User: Which surface of the target, 2-amino-4-hydroxy-6-hydroxymethyldihydropteridine pyrophosphokinase from Xanthomonadales, does this nanobody cover?

Target sequence: MKTDTTTSLSEMSPRVLLMLGSNVDAEQQLDAAMRLLDGQFGVIQRSGRHWTPAAGSTDAPAYLNQAVVIRSKLDRVRLRERLRAVESQLGRRRPSPEPGLCPIDIDAVGRWLPEFEVWDTKSYTAQYAQLPLRDIAPEGI

Starting nanobody: QVQLQESGGGLVQAGGSLRLSCAASGSRISDNPVGWYRQAPGKQREFVAISGNGNINYAGSVKGRFTISRDNAKNTVYLQMNSLEPEDTAVYYCNVIVNQRLYWGQGTQVTVSA

Co-folded model of the target and the binder:
């Protein structure tokens, strides 16, 4: 019978790139987000975690940022709904009850099909995303 | 479809200046996110400057010395590099996002001698 591993790879769910950030209990929040995402989708790859300070004279705490690759067949809209549910489970409220504080933020940057399709240019171009993106794709996405 | 061609690299003494160009063909890139990245020998590629979504961001190591700009009439993006240091030696790449796709140039070498 068939033993070709190539067929298995072609049937796997697409790889989706997420950018996570938190400036409240950040290590614990990113850990919890990772567990939920791994349970719901499967985490394939993750970047290191990188601090970005608050810009200028703002009072906001520094953010801890991490990129993650998951598998998902969901389209962009439905994936956003699932990610917002994860954010809500981790204490994110909209609107925020405490200005400048973000318990968790999860953005879907894009997906590979097989070339990378950018869904969120804002996330891709953000300064806080550049080191996590380099960790995921050192040759560039 | 979209093609990017960098130019303007070369050998320059520390303290000098260079202007890199990234000419685009196959699509207009007027308001598209564009960026400059560099890769030094033995290092990972790093971001240098990004212009998009109404903002311009620079890597801390180049802020104040480098300026990204664009000329929409020429469909070209620039990187003005002043006060060059040996640590700026790298291959410099531009990229652009067009219709949700990333396009990269082939790179141009910048070498800064002490």
């Amino acid at each position: 019978m068939k033993t070709d591993t190539t067929t298995s790879l072609s049937e796997m769910s697409p790889r989706v790139l997420l950018m996570l950030g938190s400036n409240v209990d950040a290590e614990q929040q990113l850990d919890a987000a990772m567990r939920l995402l791994d349970g719901q989708f499967g985490v394939i790859q993750r970047s290191g975690r990188h601090w970005t300070p608050a810009a200028g004279s703002t009072d906001a705490p520094a953010y801890l940022n991490q990129a993650v690759v998951i598998r998902s067949k969901l389209d962009r809209v439905r994936l956003r709904e699932r990610l917002r549910a994860v954010e809500s489970q981790l204490g994110r409220r909209r609107p925020s009850p405490e200005p400048g504080l973000c318990p968790i933020d999860i953005d879907a940057v894009g997906r590979w099909l097989p070339e990378f399709e950018v869904w969120d240019t804002k996330s891709y171009t953000a300064q806080y995303a550049q080191l996590p993106l380099r960790d995921i794709a050192p040759e560039g996405i | 479809q979209v093609q990017l061609q960098e130019s303007g690299g070369g050998l320059v003494q520390a303290g000098g200046s260079l202007r890199l160009s990234c000419a685009a063909s196959g699509s207009r890139i007027s308001d598209n996110p564009v960026g400059w990245y560099r890769q030094a020998p033995g290092k990972q590629r790093e971001f240098v400057a990004i212009s998009g979504n109404g903002n311009i961001n620079y890597a801390g190591s180049v802020k104040g010395r480098f300026t990204i700009s664009r000329d929409n009439a020429k469909n070209t993006v620039y990187l003005q590099m002043n006060s060059l240091e040996p640590e700026d030696t790298a291959v410099y790449y531009c990229n652009v996002i067009v219709n949700q796709r990333l396009y990269w140039g082939q790179g141009t070498q910048v070498t800064v001698s002490a």

Expert: It covers a patch near the target's C-terminus: a strand at F116 to V118, helical residues from T121 to R134, and a loop carrying G140 and I141. Nanobody numbering is sequential along the chain. All structures and binding effects here are computed, so they are plausible estimates rather than measurements.

User: What does L102Q in CDR3 do?

Expert: It is predicted to be strongly deleterious. The nanobody's L102 rests against the target's V118, Y124 and I141, and with glutamine there is no reliably modelled complex. A polar amide probably suits this hydrophobic cluster poorly.

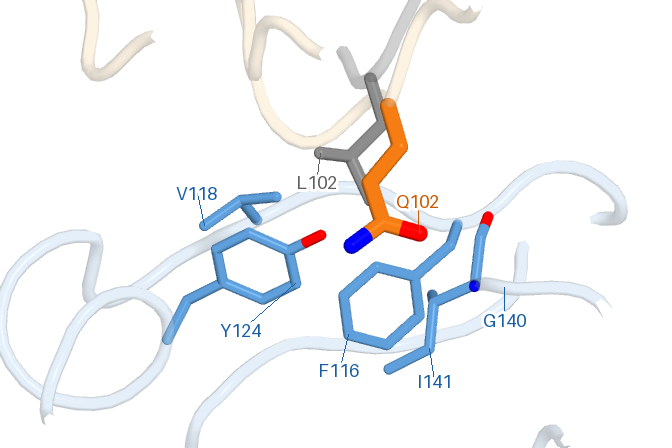
L102Q overlaid on the parent's pose near V118, Y124 and I141, with the old side chain gray, the new one orange and target residues blue. Dashes in these pictures mark polar contacts in a single prediction; the text follows the consensus of the predictions, so the two can differ.

User: What about Q100H, in the same loop?

Expert: Predicted affinity is lower. Q100 lies against the target's E117 and V118 and hydrogen-bonds to the V118 backbone. Histidine keeps the hydrogen bonds but loses the packing, perhaps because its ring cannot follow the strand as flexible glutamine does.

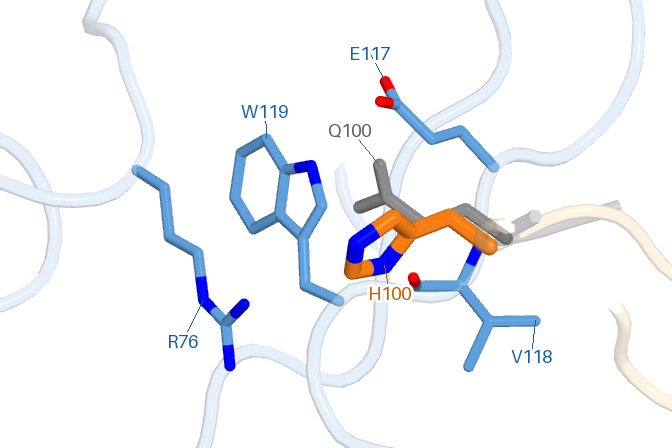
Q100H beside the target's E117 and V118.

User: And the neighboring replacement R101A?

Expert: It is expected to reduce affinity sharply. R101 only grazes the target's F116, yet the alanine variant has no dependable pose. So slight a contact does not explain the result, though arginine's length or charge may matter indirectly.

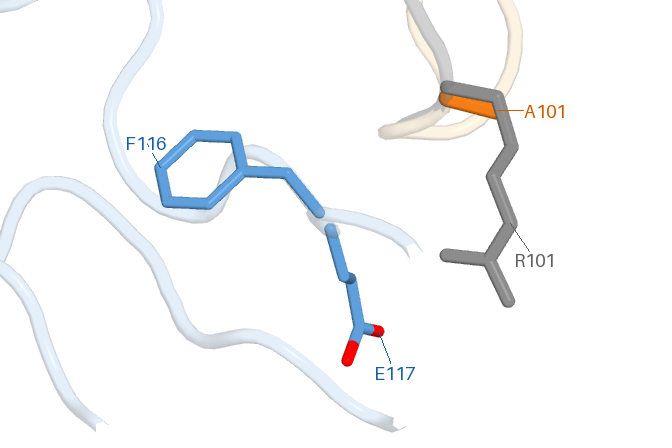
R101A near the target's F116 and E117.

User: How does L102Y fare?

Expert: Predicted binding is greatly reduced. Leucine's fit against the target's V118, Y124 and I141 gives way to an uncertain arrangement of the two proteins. Taken with L102Q, this suggests a site suited to a nonpolar side chain of moderate size.

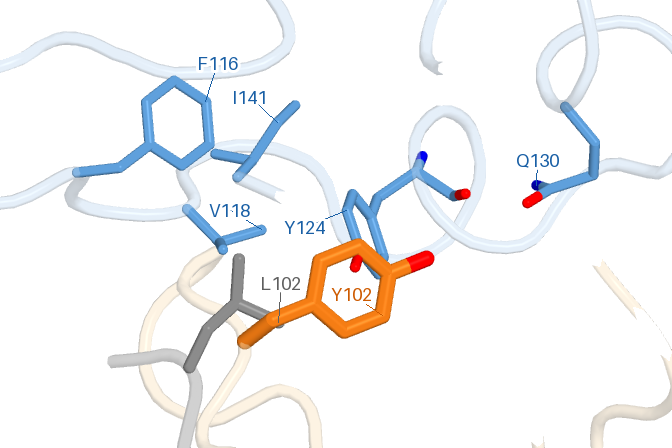
L102Y superimposed on the parent's pose, among the target's F116, V118, Y124 and I141.

User: What happens with Q100R?

Expert: It is predicted to impair binding. Arginine keeps the packing and the main-chain pairing with the target's V118, and adds a salt bridge to E117. However, it loses glutamine's other hydrogen bond to the V118 backbone and brings positive charge near the target's R76. Those costs may outweigh the salt bridge.

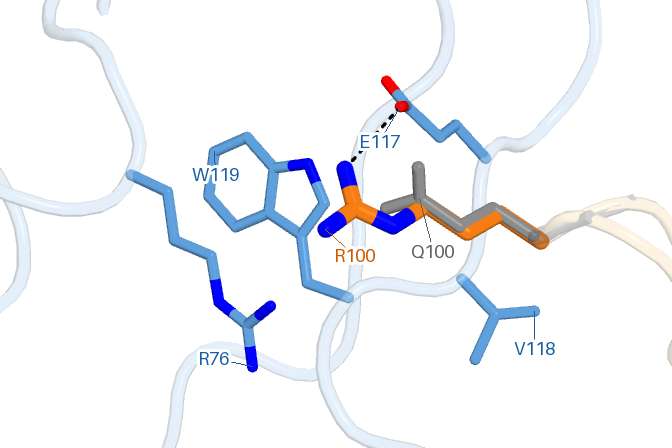
Q100R with the target's R76, E117 and V118.

User: What is the effect of P33Y in CDR1?

Expert: Predicted affinity is far lower. P33 sits against T121 and T125 on the target's helix, whereas the tyrosine variant cannot be placed with confidence. The large ring may crowd the helix, or the loop may need proline's rigidity.

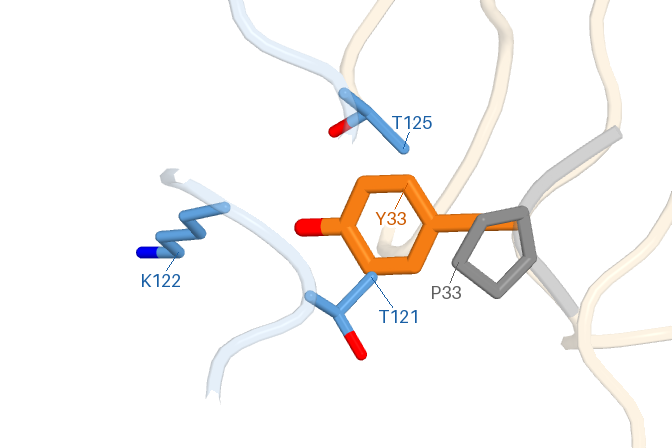
P33Y facing the target's T121, K122 and T125.

User: Back in CDR3, what about Q100F?

Expert: This replacement is predicted to be highly deleterious. Glutamine's contacts with the target's E117 and V118 are succeeded by no trustworthy pose. A rigid, nonpolar ring is plausibly a poor match for exposed backbone flanked by charged residues.

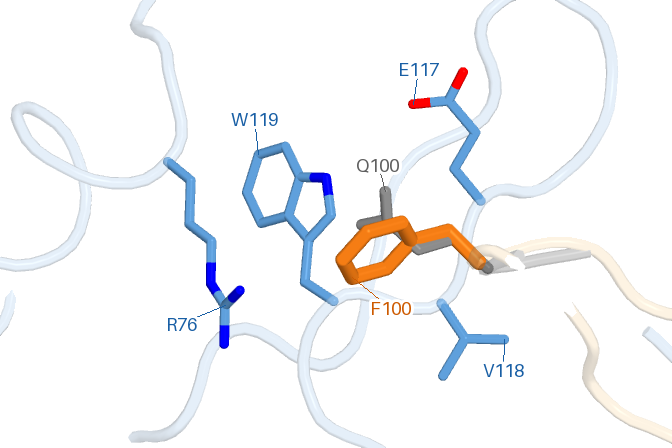
Q100F near the target's R76, E117 and V118.

User: How does I50V in CDR2 compare with the parent?

Expert: It is expected to reduce affinity substantially. I50 touches the target's T125 and Q130, and with valine the docking becomes uncertain. Valine is just one carbon smaller, so isoleucine's extra reach may be needed to meet the helical surface.

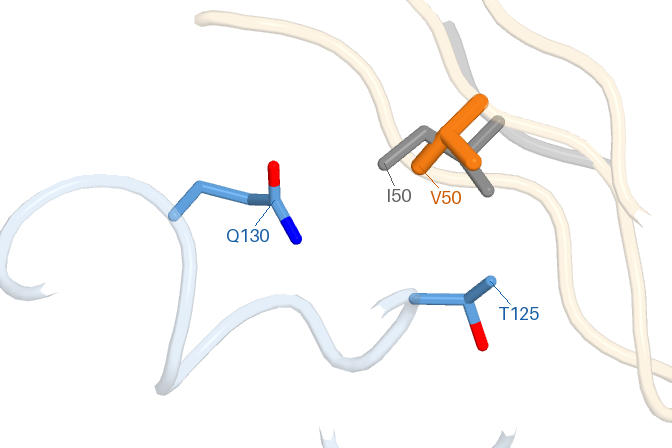
I50V opposite the target's T125 and Q130.

User: And Q100Y?

Expert: Predicted binding is reduced, though less than with phenylalanine. Again no reliable pose replaces glutamine's contacts with the target's E117 and V118. The hydroxyl may make the ring more tolerable in these polar surroundings, but that is speculative.

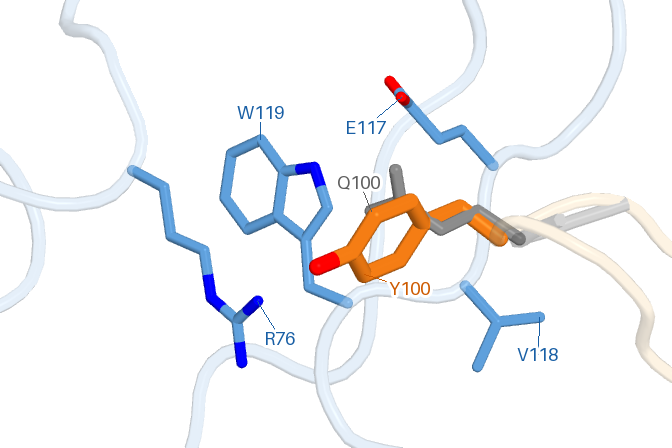
Q100Y alongside the target's R76, E117 and V118.

User: What does N53G in CDR2 do?

Expert: It is predicted to impair binding. N53 hydrogen-bonds to the target's T121 and T125 and leans on K122, while glycine only brushes K122 and T125. The lost bonds need not be the cause, since glycine may also make the loop too flexible.

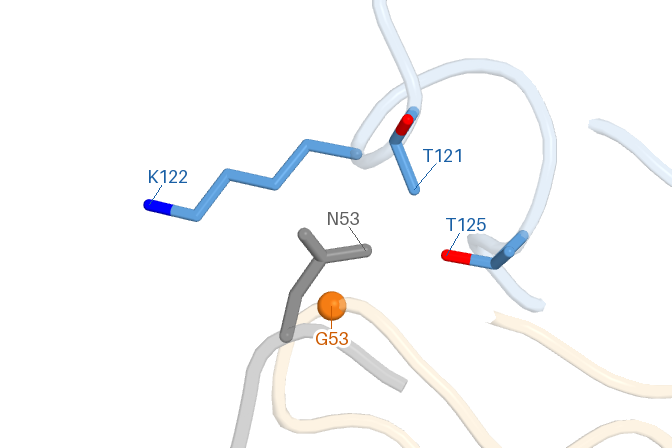
N53G by the target's T121, K122 and T125.

User: What about N57E, further along CDR2?

Expert: Predicted affinity drops steeply. N57 rests against the target's Q127, and the glutamate variant has no convincing bound arrangement. Partly burying a negative charge against an uncharged residue could be costly.

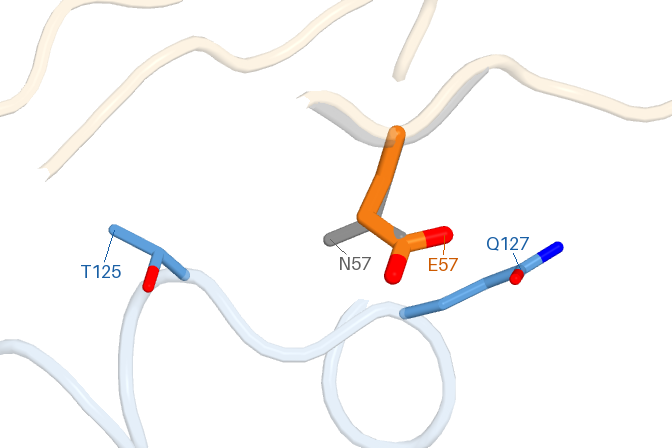
N57E laid over the parent's pose, near the target's T125 and Q127.

User: And N57L?

Expert: It is expected to enhance affinity, and this variant becomes the parent. Leucine contacts the target's Q127 just as asparagine does, so no new partner explains the gain. A nonpolar side chain may simply be easier to bury against the carbon portion of Q127 than an amide or a carboxylate.

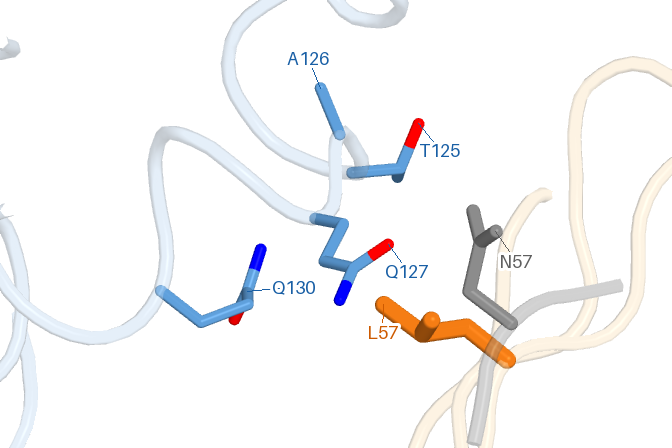
L57 replacing N57 near the target's A126, Q127 and Q130.

User: What does N53Q do in that parent?

Expert: It is predicted to be beneficial, so the parent now carries N53Q/N57L. Asparagine's hydrogen bonds to the target's T121 and T125 disappear, and glutamine makes no lasting target contact. The nanobody's I97 also loses its packing against T121, and Q100 its packing against V118. These contacts do not explain the gain, but they suggest that the N53 hydrogen bonds are dispensable and that glycine's penalty has another source.

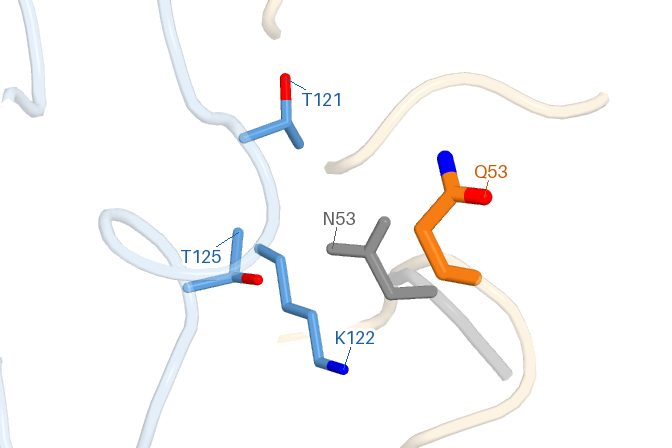
N53Q close to the target's T121, K122 and T125.

User: How about R101K?

Expert: Predicted binding is essentially unchanged, and the parent keeps arginine. Here R101 lies against the target's E117, while lysine has no persistent contact, and the nanobody's L102 loses touch with F116 and V118. Given the alanine result, a long, positive side chain may matter more than any particular contact.

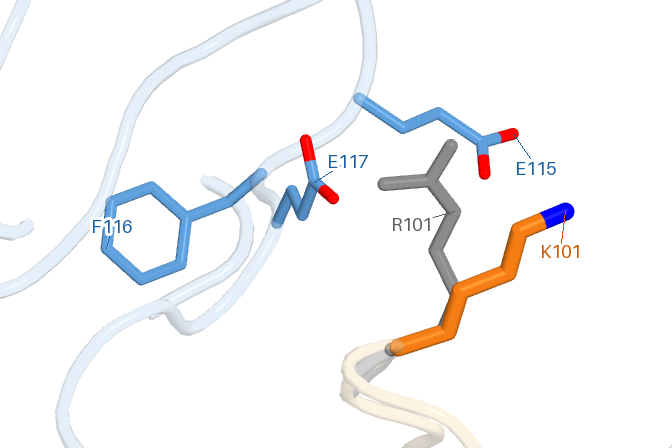
R101K near the target's E115, F116 and E117.

User: What is the effect of G52Y in CDR2?

Expert: It is predicted to improve binding, and the replacement is carried forward. G52 has no steady contact with the target, whereas tyrosine lies against T121 and T125. Its ring probably fills vacant space over these threonines, which the nanobody's N53 contacts in the starting design.

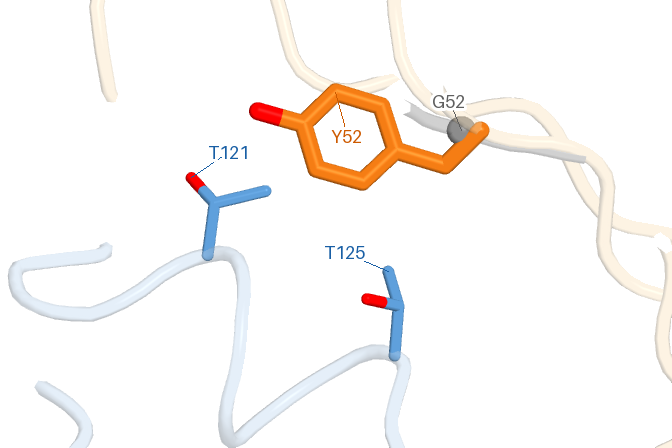
G52Y at the target's T121 and T125.

User: Which design is best overall?

Expert: The G52Y/N53Q/N57L variant, which has a confidently modelled interface and far higher predicted affinity than the starting nanobody.

Its sequence is: QVQLQESGGGLVQAGGSLRLSCAASGSRISDNPVGWYRQAPGKQREFVAISYQGNILYAGSVKGRFTISRDNAKNTVYLQMNSLEPEDTAVYYCNVIVNQRLYWGQGTQVTVSA

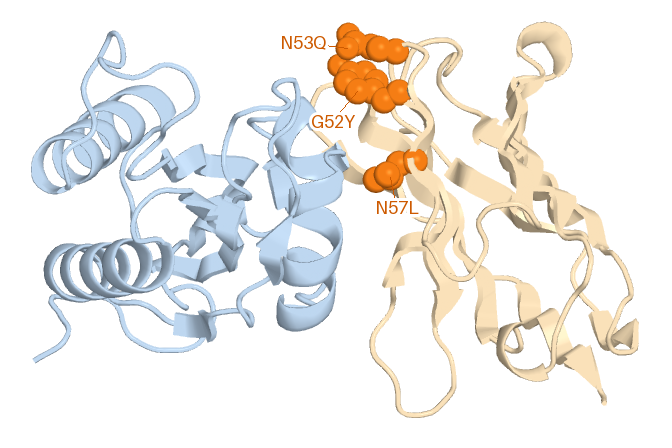
The whole final complex, with the target pale blue, the nanobody pale orange and side chains that differ from the start as orange spheres.

User: What does this target want from a binder?

Expert: Along the target's helical surface, the predictions favor close, uncharged packing from the nanobody: compact P33 against T121, aromatic Y52 over T121 and T125, I50 reaching T125 and Q130, and nonpolar L57 against Q127. At position 53 they favor glutamine, for reasons the contacts leave open.

In CDR3 they favor L102 within the target's F116, V118, Y124 and I141 cluster, Q100 bonded to the V118 backbone, and arginine or lysine at 101. The nanobody's N95 and I97 also meet Y124, and framework residues Q44, E46, F47 and W104 extend the interface across Q130, R134 and the C-terminal loop, though no variant tests these.

The predictions argue against glutamine or tyrosine at 102, rings or arginine at 100, tyrosine at 33, glutamate at 57, and shortening to valine at 50, glycine at 53 or alanine at 101.